# Mutating a minibinder against bacterial S-adenosylmethionine decarboxylase

The starting design was a 66-residue minibinder, two helices joined by a loop, lying across a β-sheet of the bacterial S-adenosylmethionine decarboxylase proenzyme. All structures and binding outcomes here were computed, not measured.

Target: MQSLGRHVLAEIYGCRFEVLNDVKKVEDIMVNAALEAGAEIREFVFHKFSPQGVSGVVVISESHLAIHTWPELGYAALDVFTCGDRVNPWDACNYVAEMFSAGDMKASEVKRGLMEQPEERLVANM

Starting binder: SEYAKRILRIIAILLKETLNDVQSYIDGKEGKTPPIFESDEDFIIIVTTGLAEIADLLKMLKEEMQ

A model of the two together, with the target as the first chain:
Amino acid sequence: MQSLGRHVLAEIYGCRFEVLNDVKKVEDIMVNAALEAGAEIREFVFHKFSPQGVSGVVVISESHLAIHTWPELGYAALDVFTCGDRVNPWDACNYVAEMFSAGDMKASEVKRGLMEQPEERLVANM
Amino acid sequence: SEYAKRILRIIAILLKETLNDVQSYIDGKEGKTPPIFESDEDFIIIVTTGLAEIADLLKMLKEEMQ
Repeated sequence: MQSLGRHVLAEIYGCRFEVLNDVKKVEDIMVNAALEAGAEIREFVFHKFSPQGVSGVVVISESHLAIHTWPELGYAALDVFTCGDRVNPWDACNYVAEMFSAGDMKASEVKRGLMEQPEERLVANM
Repeated sequence: SEYAKRILRIIAILLKETLNDVQSYIDGKEGKTPPIFESDEDFIIIVTTGLAEIADLLKMLKEEMQ
């Protein structure tokens, strides 16, 4: 059985190399983003890859946030998946962009669940 | 290790999410439910994103097991 979910995919540009390459800073920002969005954190892992770049996942109740950074490009890819109404994924994305002092962010939401009512029909017939 | 166990638990969670997405897509195409993705492209993006995350976690696990 599939529950309703919201999934925001964000691309974050113009970030400083040293911030995106600092696994501890990326972890702190992502964990705080989840908390600011009202999430209950279950687990997280963050890892610094060689020669540069950080990846991490924060698991929240029945969903997650994930990030991958390319410090050499000043770029990070972030996704925030939430179930239910308590956590606003856009709040988490906006927090991350602000804390990275991003020059720009491009984000879109992929919606899941029923959008259409079965009785959506012609109302303007004469 | 405890770190490796944590990585594995997160992999399992993401695999379950991906499986649910694929099953829901199939159900919608077969008419068992209304479509839950607005487009086929959205489905591919979401599953691709999840699989990329799992691949990164496996790379983390490999380095931890060294």

Helix 1 ran from target E43 and V45 past V59 to H64 and F81. The loop met target R112 and G113, and helix 2 stretched from target V110 past D79 and H68 to H47. Each step mutated the working design, meaning the best binder so far.

## Step 1: R9->I, P35->A, F37->Y

In helix 1, R9 had formed a salt bridge with target E43. In the loop, P35 had grazed target G113 and L114, and F37 had rested on R112. With these mutations, the binder was predicted to bind worse. All three new residues made only glancing contacts, and binder Y3 lost its hydrogen bond to the target F46 backbone. Losing the charge pair and the aromatic packing probably contributed.

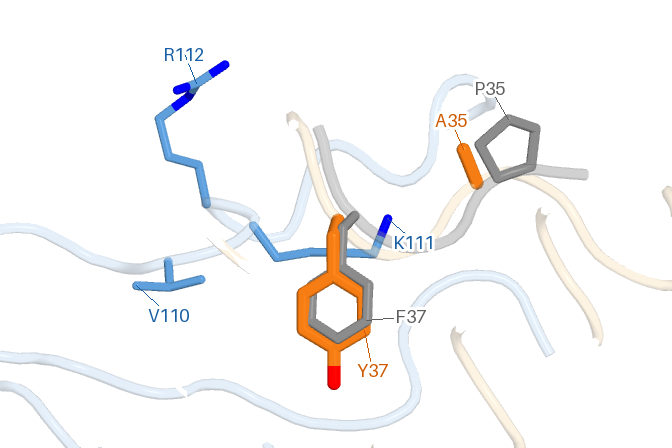
F37->Y and P35->A near target V110, K111 and R112, with old side chains gray, new ones orange and target residues blue. Dashes in these pictures mark polar contacts in a single prediction; some don't hold up in repeat predictions, and the text doesn't count them.

## Step 2: D21->F, P34->G, D42->E

D21 in helix 1 had paired with target R112, P34 had no steady partner, and D42 in helix 2 had touched target V110. Compared with the working design, predicted affinity was about the same, so the mutations were not kept. F21 packed on target F81, perhaps offsetting the lost salt bridge, while E42 still reached V110.

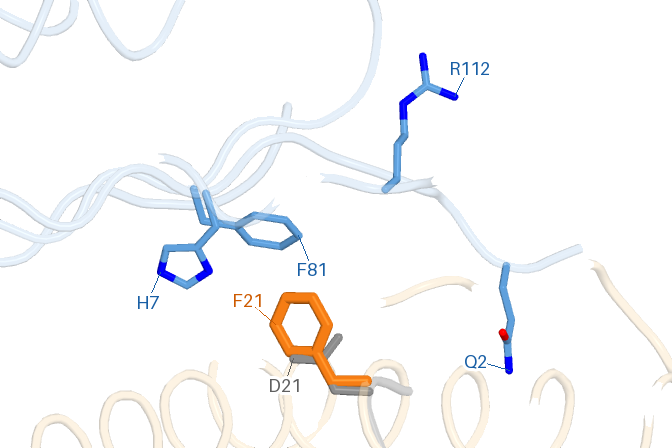
D21->F with target Q2, H7, F81 and R112.

## Step 3: E38->Y, I46->L, L57->I

Loop residue E38 had brushed target K111 and M115. In helix 2, I46 had packed on target H7 and V110, and L57 on V57. The predicted verdict was an impairment. L46 and I57 kept the same partners and Y38 hardly engaged, so the contacts offered no clear explanation.

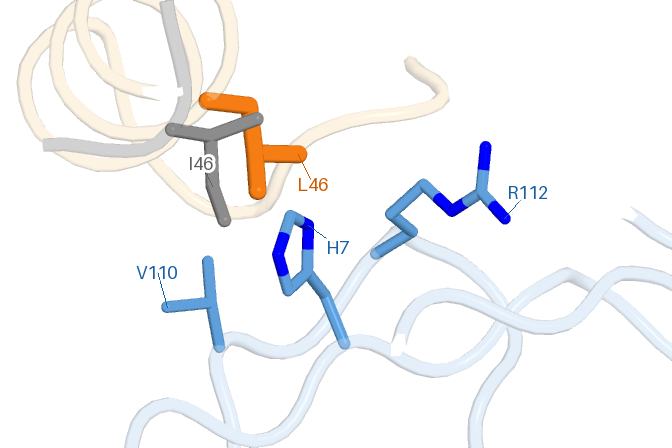
I46->L with target H7, V110 and R112.

## Step 4: I36->V, I46->V, E63->D

I36 had shared a backbone hydrogen bond with target G113, I46 had met H7 and V110, and E63, late in helix 2, had hydrogen-bonded to H47. Binding-wise, the variant was modelled as unchanged, and it was set aside. Both hydrogen bonds survived, and V46 packed on target V110 and R112. The shorter side chains apparently did much the same jobs.

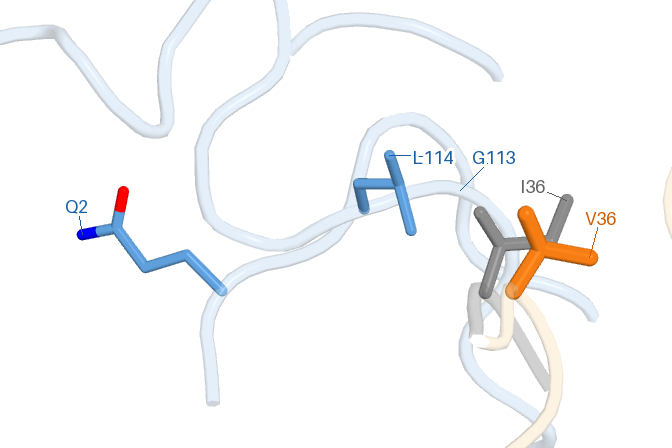
I36->V with target Q2, G113 and L114.

## Step 5: I7->L, E17->K, E53->R

I7 had grazed target V45. E17 and E53, on opposite helices, had both hydrogen-bonded to target H64, with E17 also against F81, and E53 against A66 and near D79. Once mutated, the binder was expected to bind far worse. It had no reliable pose, leaving the cause uncertain, though two charge reversals around one histidine were plausible suspects.

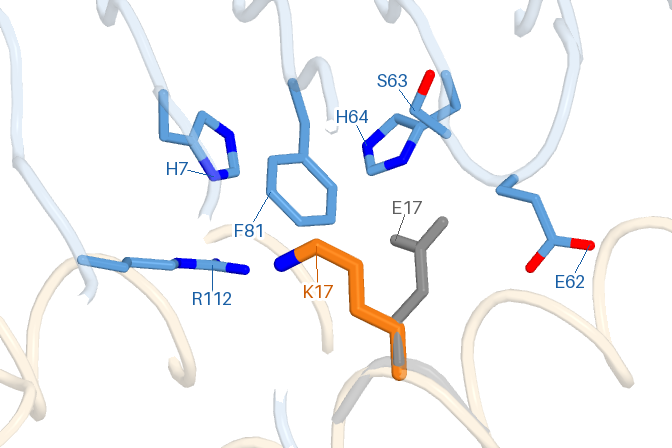
E17->K, laid onto the earlier design's pose, with target H64, F81 and R112.

## Step 6: Y3->R, E17->M, I46->V

Y3 had packed on target V45 and bonded to the F46 backbone. E17 had engaged target H64 and F81, and I46 had met H7 and V110. Against the working design, computed affinity hardly moved, and nothing was adopted. R3 kept the backbone bond, V46 kept both partners, and M17 shifted to target S63. The bond from position 17 to H64 therefore looked dispensable here.

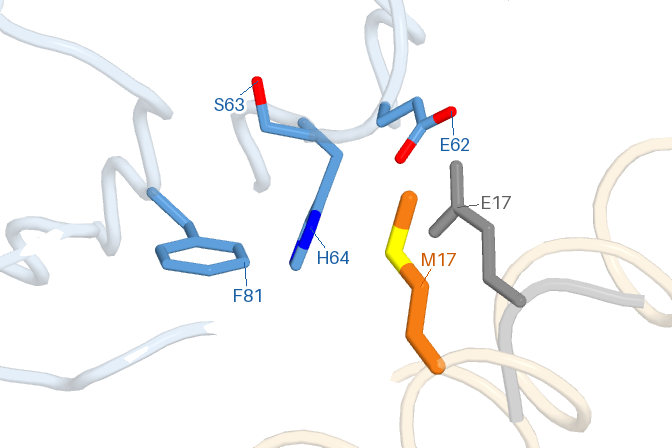
E17->M with target E62, S63, H64 and F81.

## Step 7: I45->L, E53->N, E63->D

In helix 2, I45 had only skimmed target L9, E53 had bonded to H64 while sitting near the like-charged D79, and E63 had bonded to H47. The prediction was an improvement, and this became the working design.

N53 hydrogen-bonded to target H68 and D79, and D63 held on to H47. Binder L45 and T49 now packed on target L9, and binder I7 on target V45. A neutral amide can donate a hydrogen bond to an aspartate that a glutamate would repel. That probably helped, although the added packing could share the credit.

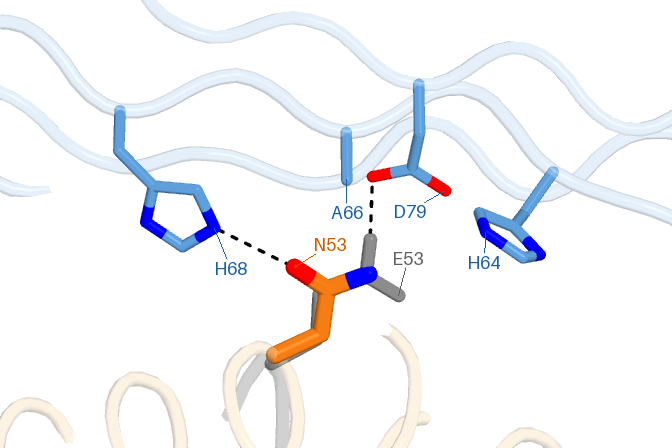
E53->N with target H64, A66, H68 and D79.

## Step 8: L14->I, D42->K, L57->Q

L14 and L57 had converged on target V57 from opposite helices, with L14 also touching H64. D42 had sat on target V110. For binding, the variant was predicted to be severely impaired, and no dependable pose emerged. A polar glutamine may have suited the hydrophobic center poorly, but the reshaped side chain at 14 and the charge reversal at 42 were also candidates.

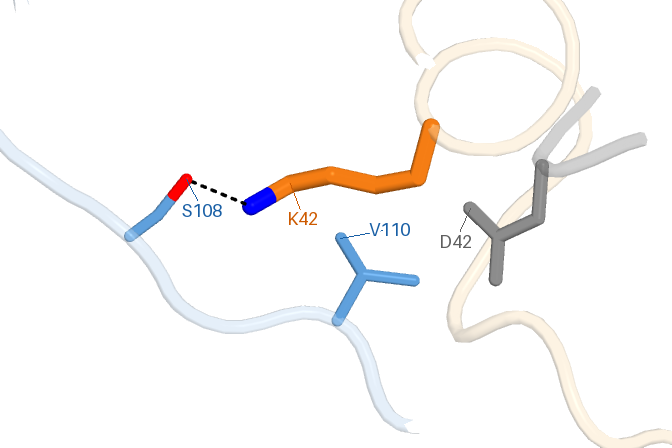
D42->K with target S108 and V110.

## Step 9: E17->H, E38->V, D63->V

E17 had hydrogen-bonded to target H64 and packed on F81, D63 had bonded to H47, and E38 had no lasting contact. With these changes, the binder was expected to bind much worse. H17 moved to target S63, V63 touched H47 without bonding, and binder T49 left target L9. Since methionine at 17 had been tolerated, the lost H47 bond or the stiffer ring at 17 seemed likelier causes than the lost H64 bond alone.

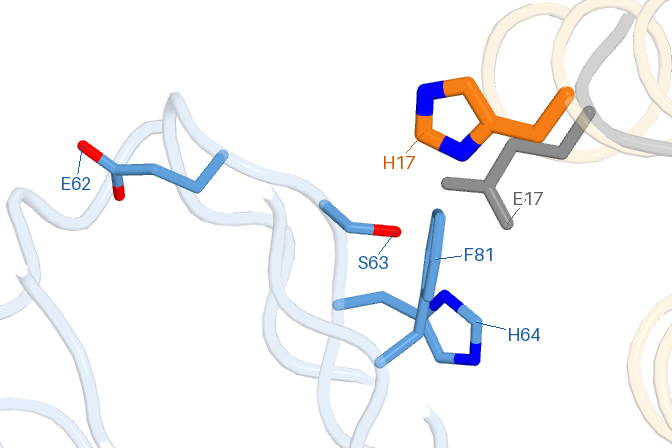
E17->H with target E62, S63, H64 and F81.

## Step 10: I13->V, D42->W, N53->D

I13 had packed on target V59, D42 on V110, and N53 had bonded to H68 and D79. Relative to the working design, predicted affinity fell. V13 and W42 kept their partners, though binder F37 left target R112. D53 retained the H68 bond but put a negative charge beside D79 again, consistent with repulsion there being costly.

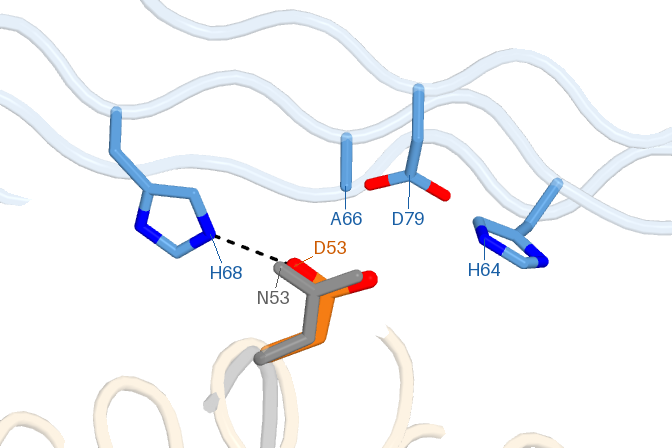
N53->D with target H64, A66, H68 and D79.

## Step 11: R6->F, R9->N, S24->I

In helix 1, R6 had packed on target E43 and V45 and bonded to the F44 backbone, while R9 had paired with E43. S24 had no steady contact. The computed verdict was a large impairment. F6 only grazed target E43, N9 offered it a neutral hydrogen bond, and I24 brushed M1. Removing both positive charges from beside this glutamate was the likely problem.

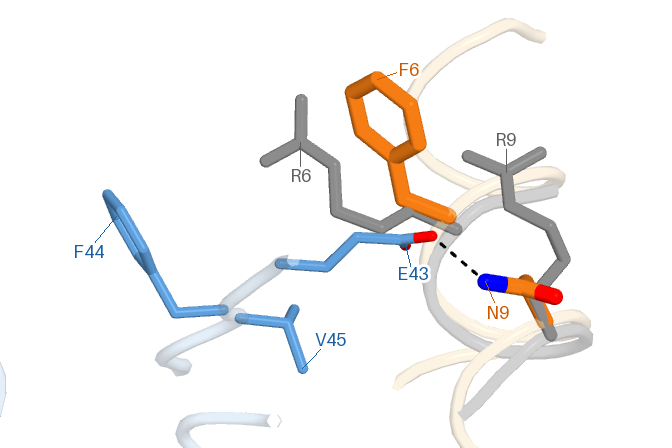
R6->F and R9->N with target E43, F44 and V45.

## Step 12: N20->F, D56->Q, M60->Y

N20 in helix 1 had no regular partner. In helix 2, D56 had hydrogen-bonded to target S55 and H68, and M60 had packed on H47 and S55. In modelled binding, the variant was heavily impaired. F20 found no partner, Q56 lost both bonds, and Y60 spread over target V45, F46 and H47 as binder I7 left V45. The ring's packing apparently could not replace the short aspartate's bonds.

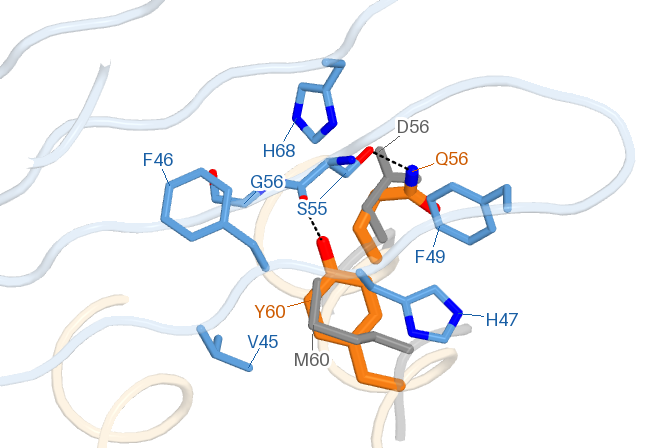
M60->Y and D56->Q with target V45, H47, S55 and H68.

## Step 13: R9->H, I10->L, L14->F

R9 had paired with target E43, I10 had nestled among E43, F44, V45, V57 and V59, and L14 had met V57 and H64. Given these mutations, the binder was predicted to bind less well. H9 lost the salt bridge and L10 lost target E43 and F44. F14 kept its partners, but binder L57 came off target V57. Crowding and the missing charge may both have mattered.

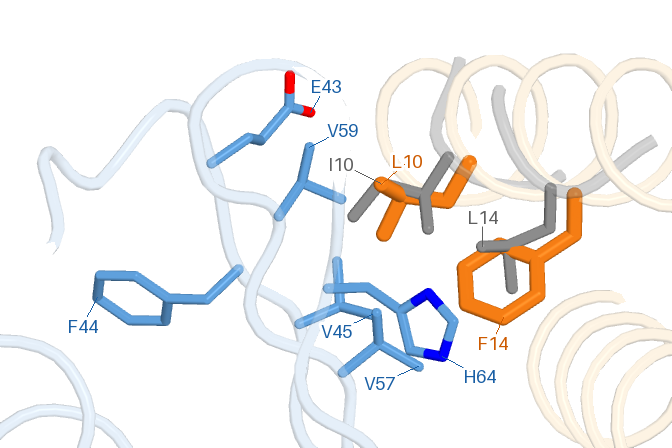
I10->L and L14->F with target V45, V57, V59 and H64.

## Step 14: I46->W, T49->N, A52->L

Along helix 2, I46 had packed on target H7 and V110, T49 on L9 and D79, and A52 had skimmed H68. Next to the working design, predicted affinity dropped sharply. W46 sprawled across target H7 to L9 and S108 to V110, N49 bonded to D79, and L52 still barely reached H68. Binder I10, I36 and D42 each lost a partner, suggesting that the added bulk disturbed the fit.

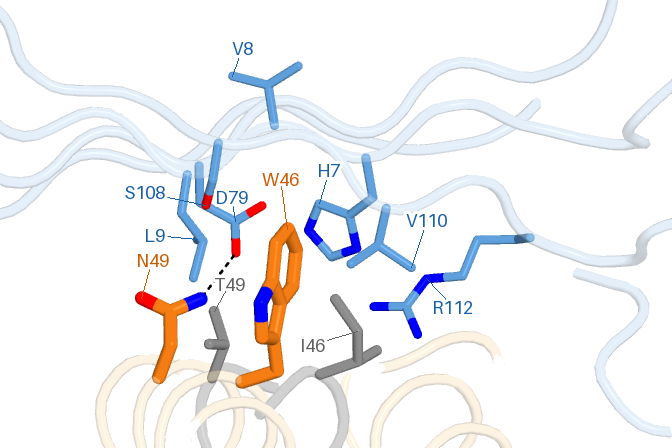
I46->W and T49->N with target H7, L9, D79 and V110.

## Step 15: S24->F, I46->S, M60->L

S24 had lacked a steady partner, I46 had covered target H7 and V110, and M60 had lain on H47 and S55. The expected effect on binding was a large loss. F24 reached target Q2, S46 traded its packing for a hydrogen bond to R112, and L60 kept only H47. Binder Y3, R6 and I7 also lost contacts. Thinner hydrophobic coverage along helix 2 was a plausible cause.

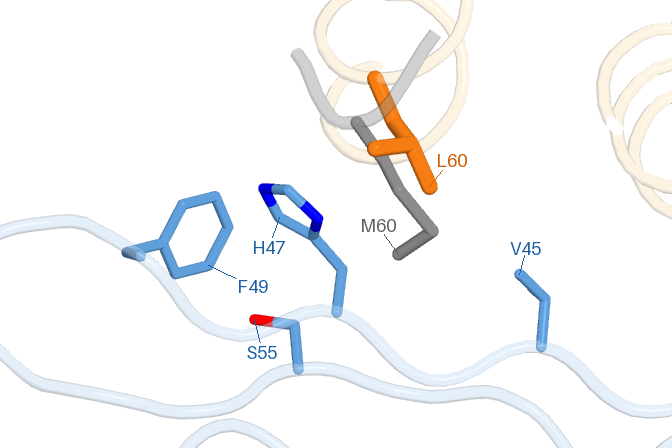
M60->L with target V45, H47, F49 and S55.

## Step 16: S24->D, I36->V, I46->V

S24 had been free of the target, I36 had engaged target R112 and G113, and I46 had met H7 and V110. Binding-wise, the prediction was no real change, so the working design stood. D24 stayed free, V36 kept both contacts, and V46 kept V110. Valine seemed to supply enough hydrophobic surface at both sites.

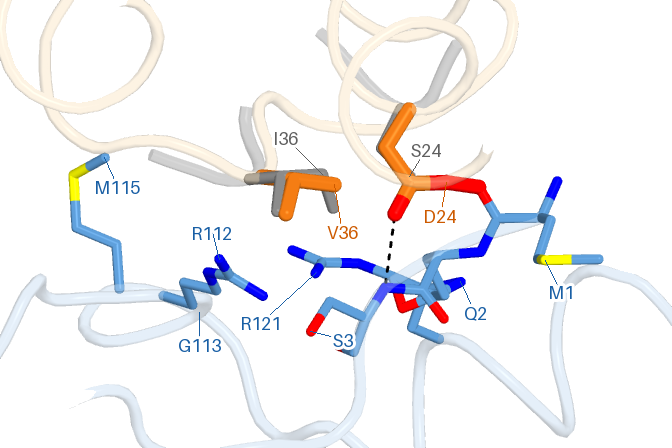
I36->V and S24->D with target M1, Q2, R112 and G113.

## Step 17: Y3->W, I13->F, D27->N

Y3 had engaged target V45 and the F46 backbone, I13 had touched V59, and D27 had no steady contact. So mutated, the binder was predicted to bind about equally well, and it was not carried forward. W3 lost the backbone bond, N27 stayed unengaged, and F13 extended to target E62 and S63. Gains and losses may have cancelled.

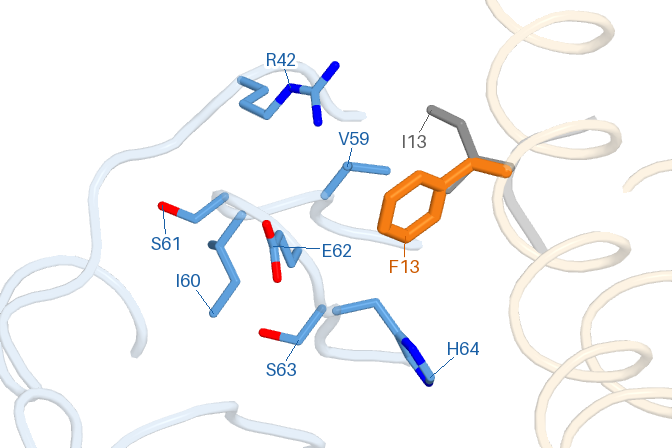
I13->F with target V59, E62, S63 and H64.

## Step 18: R6->Y, E17->F, D56->L

R6 had contacted target E43, F44 and V45, E17 had bonded to H64, and D56 to S55 and H68. Compared with the working design, computed affinity was far lower. Y6 kept the F44 backbone bond but left E43, F17 moved to target E62 and S63, and L56 merely packed on H68. Stripping charged groups from three polar sites probably added up.

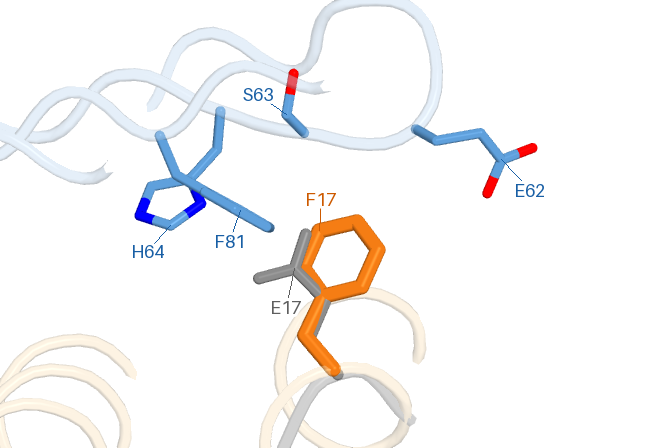
E17->F with target E62, S63, H64 and F81.

## Step 19: I10->V, I13->V, I46->V

I10 had sat among target E43, F44, V45, V57 and V59, I13 on V59, and I46 on H7 and V110. The predicted verdict was an improvement, and all three mutations were kept.

V10 retained every partner but F44, V13 stayed on V59, and V46 packed on V110 and R112. Binder M60 gained target F46, while R6 left V45. Smaller side chains may have let the helices settle better onto the sheet, but the contacts did not settle the question. I46->V had appeared in three neutral variants and I13->V in a losing one, so I10->V or the combination may have mattered most.

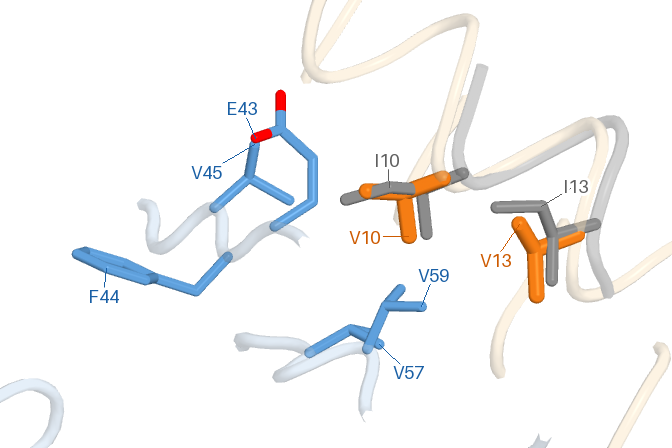
I10->V and I13->V with target E43, F44, V45, V57 and V59.

## The resulting design

The best design overall carried I10->V, I13->V, I45->L, I46->V, E53->N and E63->D. It was predicted to bind far better than the start, with a confidently modelled interface.

Final binder: SEYAKRILRVIAVLLKETLNDVQSYIDGKEGKTPPIFESDEDFILVVTTGLANIADLLKMLKDEMQ

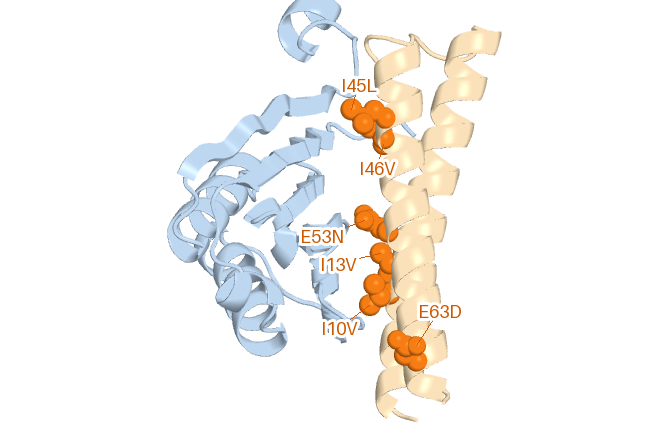
The final complex, with the target pale blue, the binder pale orange and side chains that differ from the start as orange spheres.

## What this target wants

Mutations always came in threes, so these preferences are inferences. The predictions favored compact aliphatic side chains on the sheet: binder V10, V13, L14 and L57 over target V45, V57 and V59, L45 and T49 on target L9, and V46 on target V110. Flexible M60 suited the patch around target H47.

Around that core, they favored matched polar groups: binder R6 and R9 beside target E43, neutral N53 between H68 and D79, D56 for S55 and H68, and an acid at 63 for H47. Glutamate or methionine served at binder 17, and isoleucine or valine at 36 preserved the loop's backbone bond to target G113.

The predictions argued against a negative charge beside target D79, removing the binder's arginines or D56, rings or lysine at binder 17, and tryptophan or serine at binder 46. A bigger side chain touching more of the target was no guarantee of better predicted binding.